Engineer: The target is a response regulator from Bacillaceae, possibly just one domain of it: MKRILIIDDEPSICASLEFALEDEYEVESTTDPDQGVQLIKESHYHLCLLDLKIGNRDGLDVLQEIKQEKPGMIVIMITPTARLNRQ

The starting binder is a nanobody, numbered sequentially rather than by an antibody scheme: QVKLEESGGGSVQAGGSLRLSCAASGHTSSILAVGWFRQVPGKEREGVARIKPSSGKTWYADSVRDRFTISQDNAKNTVYLQMNSLKLEDTAIYYCTLITLDSDRGEILAVVWGQGTQVTVSS

Computed backbone of the complex, before any changes:
Amino acid sequence: MKRILIIDDEPSICASLEFALEDEYEVESTTDPDQGVQLIKESHYHLCLLDLKIGNRDGLDVLQEIKQEKPGMIVIMITPTARLNRQ
Amino acid sequence: QVKLEESGGGSVQAGGSLRLSCAASGHTSSILAVGWFRQVPGKEREGVARIKPSSGKTWYADSVRDRFTISQDNAKNTVYLQMNSLKLEDTAIYYCTLITLDSDRGEILAVVWGQGTQVTVSS
């Protein structure tokens, strides 16, 4: 089964994503982006779901760190809020 | 673009019931999960209940288990939260959430939030 890592600083969002994906994937999550990068370094994941804003950190900076460790890692960014305000 | 319309909030005395609705409309995508969150001002949002439309699998927070029931009407793209035996601590803004996968322009995973509906429980 393919392994997915979720990096998002909101535990309840991590839990919702795990709920959505856990039947098809082996899902792991962390709310700590530094732990997330370390997990990618130490383990094999097929896919990383990465929040654009992770507490104080910009998700794009975390993406760069991940790509430095594993340039071929597939990372999908999570949009943290999609409120349908009038544009 | 998916739109969410929440309804059913309001004021009720402790021990009473309310039924929240969340209707999805607009550009359709694969809906992986639908859920309800709630937030008391000044506190973190917390998950309340979740459902997978494809299987009907559900999840409930311990604080609402056996009092709240999430259900779906796939024909209407609508999810309901039946809230029974309401307590003062259930007072919050309730948000519907949608986890979708949009394959039209590549694989994009999105978490979509409704505008929120106020639930107020009084003694």

How does it sit?

Analyst: All structures and outcomes here are computed, not measured. The binder lies along a target helix, with A33, R50 and W59 against target F19, and I99 against target S16, L17 and A20. Binder K52 and K57 form salt bridges with the target's acidic E22, D23 and E24, and framework R45 pairs with target E10.

Engineer: Suppose someone swaps in R50L+I99V. Is that an upgrade?

Analyst: No, more of a predicted wash. In CDR2, leucine keeps contact with target S16 and F19 but cannot make arginine's hydrogen bond. In CDR3, the smaller valine retains only target A20. The pose shifts, and new contacts elsewhere may compensate.

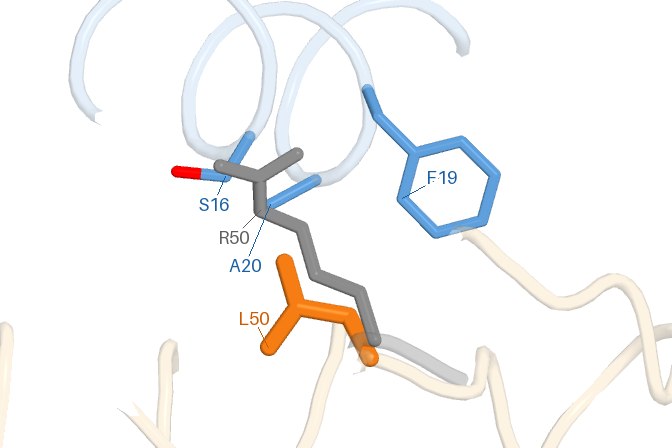
R50L near target S16, F19 and A20, with the old binder laid onto the new pose (old side chain gray, new orange, target blue). Dashes in these pictures mark polar contacts in a single prediction; the text follows the consensus of the predictions, so the two can differ.

Engineer: Does L109Y+V112A make the association less stable?

Analyst: No, predicted stability is about the same. In CDR3, Y109 settles against target L21, L49 and I76, a hydrophobic patch that leucine only skirted, without evident benefit. Position 112 has no consistent contact either way.

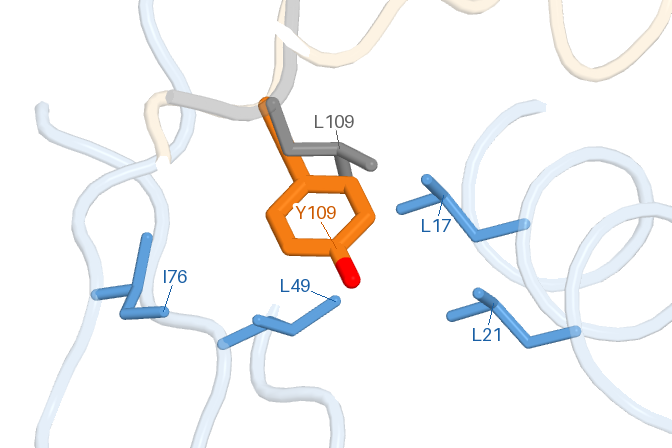
L109Y with target L17, L21, L49 and I76.

Engineer: I'm considering ordering K52Y+K57W. Does it bind better or worse than the running best?

Analyst: Worse; predicted binding drops. Neutral aromatics cannot replace the lysines' salt bridges to target E22, D23 and E24, which probably explains it. The pose shifts, and W57 finds no lasting partner.

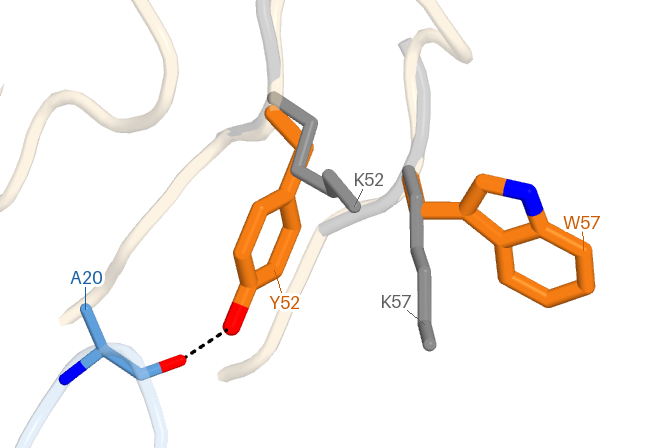
K52Y+K57W near target A20, with the old binder laid onto the new pose.

Engineer: I'm worried I51P+E107Q might wreck binding. Should I be?

Analyst: Yes, it is predicted to be far worse, with no reliable pose. Both original residues only graze the target, so contacts don't explain it. Proline may distort the strand leading into the CDR2 loop.

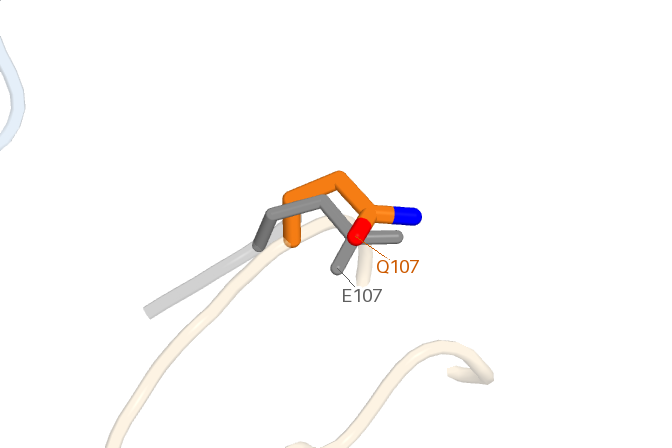
E107Q laid onto the earlier pose, with no target residue close enough to draw.

Engineer: Good or bad for binding: A33V+D102S?

Analyst: Good, by prediction, and this becomes the running best. In CDR1, the bulkier valine adds target S16 to its contacts with F19 and A20. Binder L109 also gains a backbone hydrogen bond with target M77. Position 102 stays clear of the target, though removing its charge could contribute.

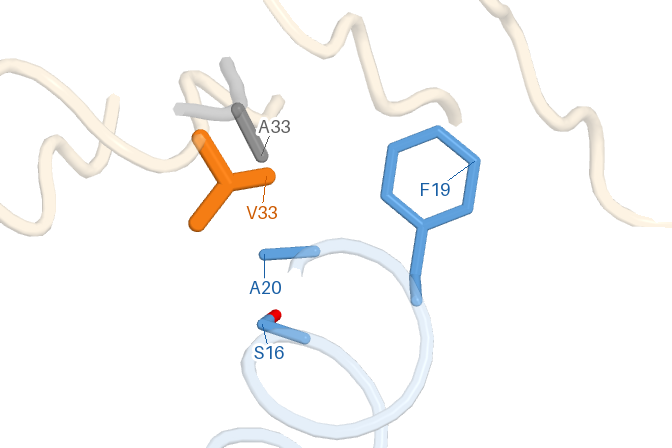
A33V with target S16, F19 and A20.

Engineer: Would swapping in I99P+V112W be an upgrade?

Analyst: No, a large predicted downgrade. P99 still meets target L17 and W112 rests on target T81, but binder L109 loses target L49 and I76. Proline's rigidity or tryptophan's bulk may displace CDR3.

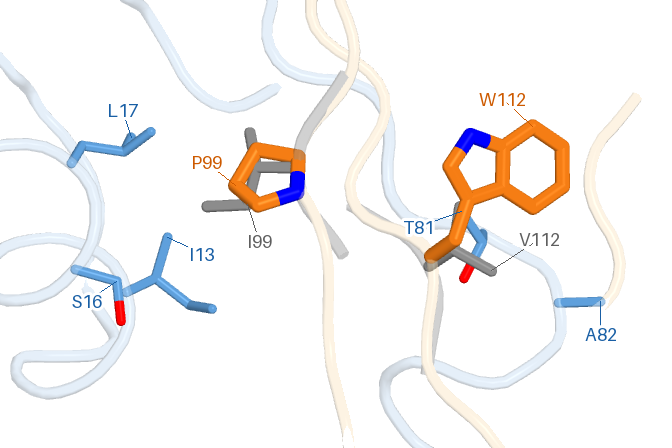
I99P+V112W with target I13, S16, L17, T81 and A82.

Engineer: Does E107R+V111Y destabilize the association?

Analyst: No, the modelled association becomes more stable, making this the running best. Y111 keeps valine's contact with target I13 and its backbone bonds to T79 and T81, while the ring adds packing against target I78, T79 and P80. That plausibly helps, although R107, still against target I76, also reverses a charge.

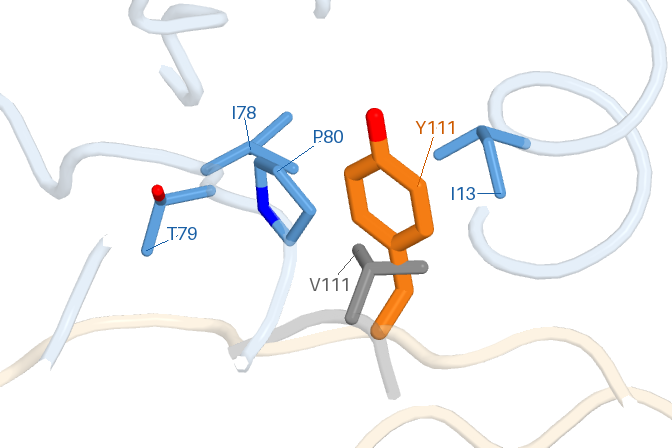
V111Y with target I13, I78, T79 and P80.

Engineer: If I order R50N+Y111F, should I expect better or worse binding?

Analyst: Far worse, the prediction says. The shorter N50 loses target A15. F111, lacking the hydroxyl, trades side-chain packing on target T79 and P80 for S16 and L17, and binder K52 loses its bridge to target E24. Either substitution could be responsible.

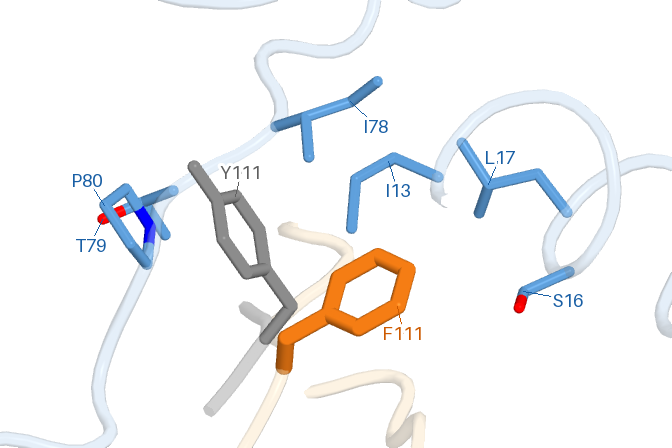
Y111F with target I13, S16, L17, I78, T79 and P80.

Engineer: Should I worry about R105D+A110P?

Analyst: Yes, binding is predicted to worsen. In CDR3, D105 loses arginine's faint contact with target L84, which P110 now leans on. Added negative charge may suit this acidic target poorly, or proline may constrain the loop.

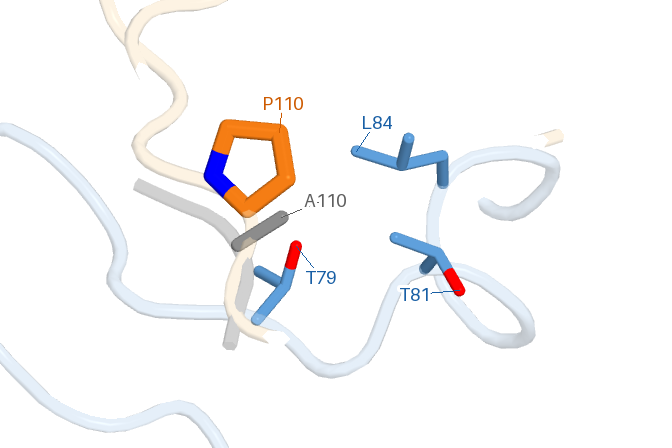
A110P with target T79, T81 and L84.

Engineer: Is W59L+A110L good or bad for binding?

Analyst: Bad, as modelled. L59 still meets target F19, but presumably covers less of it than tryptophan's broad ring. L110 only brushes target T79 and T81, so its extra bulk seems to buy little.

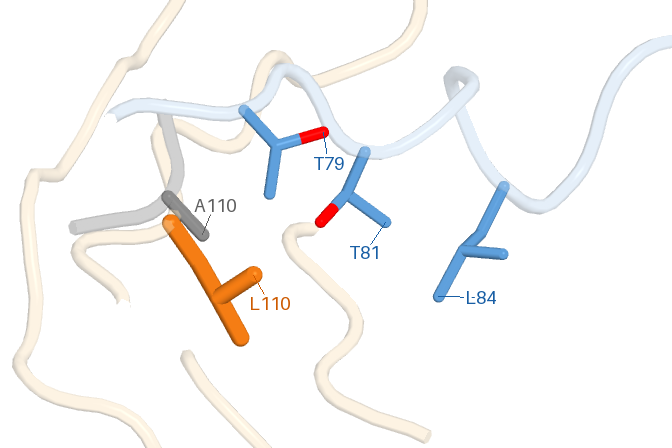
A110L with target T79, T81 and L84.

Engineer: Suppose we try K57T+Y111M. An upgrade?

Analyst: No, a predicted downgrade. T57 gives up the salt bridges to target E22 and D23. The flexible M111 keeps only target I13, losing the backbone bonds as the pose shifts. Two likely anchors weaken together.

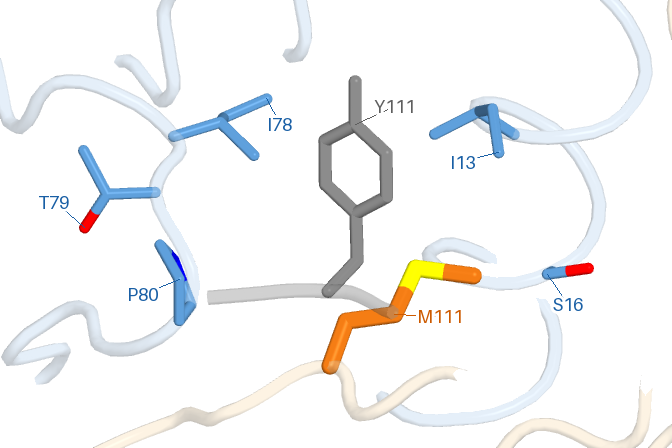
Y111M with target I13, S16, I78, T79 and P80.

Engineer: Does I99L+Y111I make the complex less stable?

Analyst: Yes, much less stable in the prediction. L99 keeps target L17 but loses I13, while I111 loses target P80 and the backbone bond to T79. Both remain hydrophobic, so shape appears to matter as well.

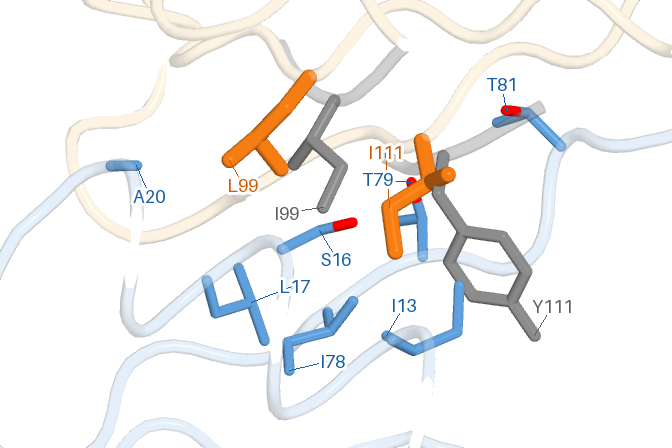
I99L+Y111I with target I13, S16, L17, A20, I78, T79 and T81.

Engineer: I'm weighing an order for K52T+I108M. Better or worse than the running best?

Analyst: Worse; expected binding falls. T52 sits against target F19 and A20 but lacks lysine's bond to the A20 backbone and its bridge to E24. In CDR3, M108 adds contact with target T79, apparently too little to compensate.

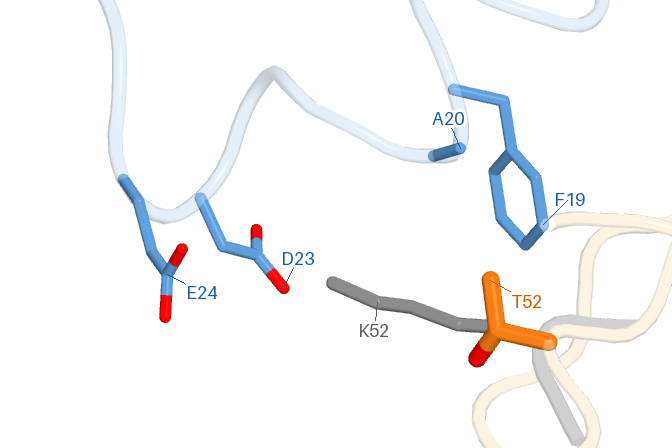
K52T with target F19, A20, D23 and E24.

Engineer: Might V33A+L109N wreck binding?

Analyst: It is predicted to worsen it. Binder A33 loses target S16. Polar N109 abandons the hydrophobic patch of target L17, L49, I76 and I78, along with the backbone bonds to M77 and T79, and the pose shifts. That looks like the greater loss, though it isn't isolated.

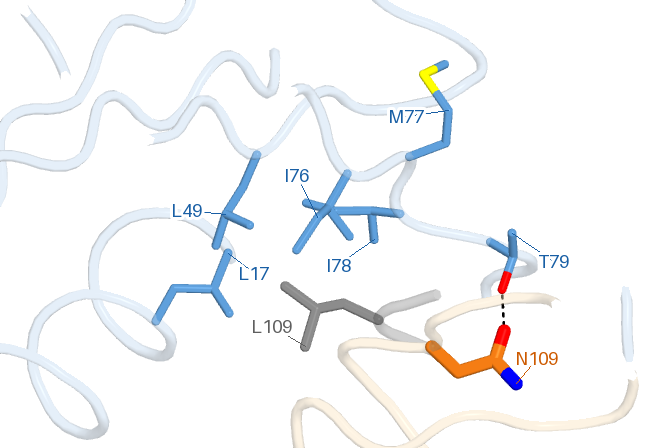
L109N with target L17, L49, I76, M77, I78 and T79.

Engineer: Good or bad: R50K+T97N?

Analyst: Good in the prediction, so it becomes the running best. K50 stays positive and keeps target F19, exchanging A15 for S16. At the base of CDR3, N97 comes lightly against target I13 and S16, and binder K52 regains a bridge to target D23. These modest changes don't single out a cause.

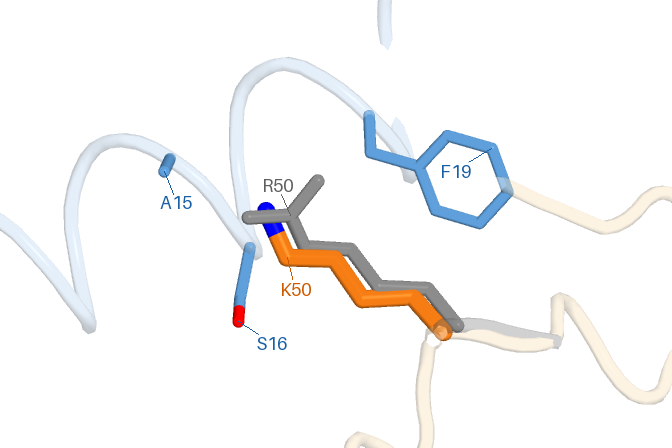
R50K with target A15, S16 and F19.

Engineer: Would L109K+Y111L be an upgrade?

Analyst: No, a steep predicted downgrade. K109 leaves the hydrophobic patch, where burying a charge would be costly. L111 loses packing on target I78, T79 and P80, plus the hydrogen bond that tyrosine makes to target E10 in the running best. The pose shifts.

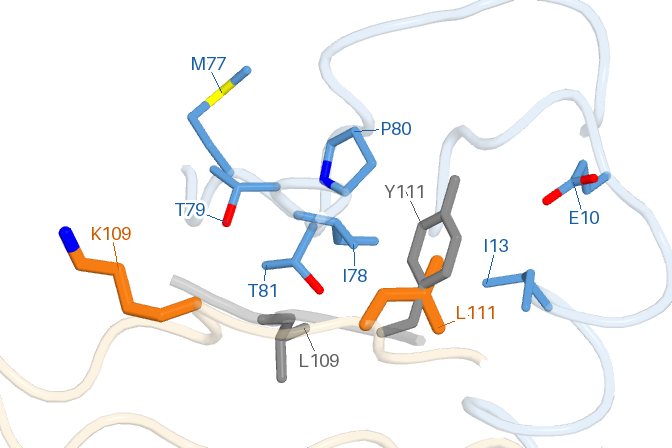
L109K+Y111L with target E10, I13, M77, I78, T79, P80 and T81.

Engineer: Does Y111L+V112S loosen the association?

Analyst: Yes, the computed association is less stable. L111 keeps the backbone bonds but loses target E10 and P80, and a new hydrogen bond from S112 to target T81 doesn't make up the difference. The milder drop than with L109K+Y111L suggests that keeping binder L109 matters.

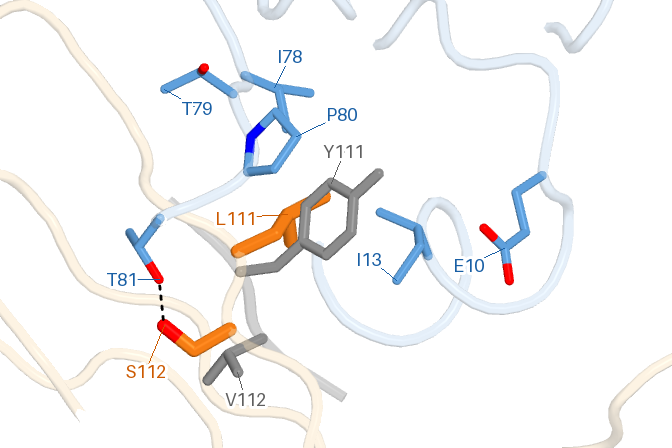
Y111L+V112S with target E10, I13, I78, T79, P80 and T81.

Engineer: Would an I99T+Y111R variant bind better or worse than the running best?

Analyst: Far worse, by prediction. R111 forms salt bridges with target D8 and D51 but loses target E10, P80 and the backbone bond to T79. The smaller, polar T99 loses target I13. The new charge pairs seem not to repay the lost fit.

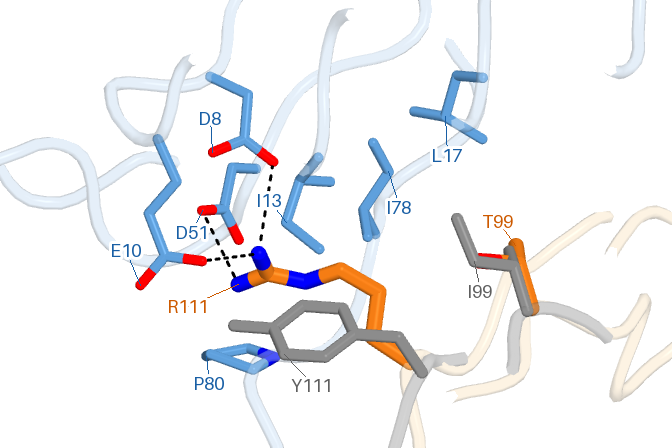
I99T+Y111R with target D8, E10, I13, L17, D51, I78 and P80.

Engineer: Which design comes out best overall?

Analyst: The one carrying A33V+R50K+T97N+D102S+E107R+V111Y, with a confident modelled interface and predicted binding far better than the start: QVKLEESGGGSVQAGGSLRLSCAASGHTSSILVVGWFRQVPGKEREGVAKIKPSSGKTWYADSVRDRFTISQDNAKNTVYLQMNSLKLEDTAIYYCNLITLSSDRGRILAYVWGQGTQVTVSS

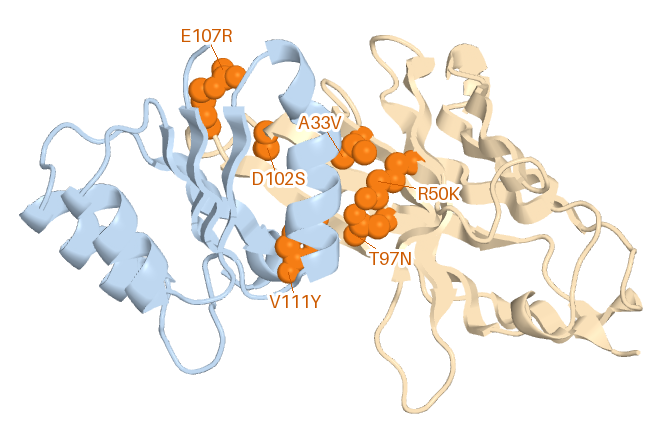
The whole final complex, with the target pale blue, the binder pale orange and side chains that differ from the start as orange spheres.

Engineer: What does this target want from a binder?

Analyst: Substitutions came in pairs, so individual preferences are inferences. Along the helix, the predictions favor binder V33, K50 and W59 around target F19, and I99 against target I13 and L17. They also favor long, positive side chains at binder 52 and 57, facing the acidic patch around target D23.

At the other contact region, they favor CDR3 pairing backbone to backbone with target M77, T79 and T81. That goes with a hydrophobic residue such as leucine at binder 109 and tyrosine at 111, whose ring reaches target P80 while its hydroxyl can reach E10.

Avoid neutralizing lysines 52 and 57, putting asparagine or lysine at 109, or replacing Y111, even with phenylalanine. Be wary of proline too, since designs with it at binder 51, 99 or 110 all have poorer predicted binding.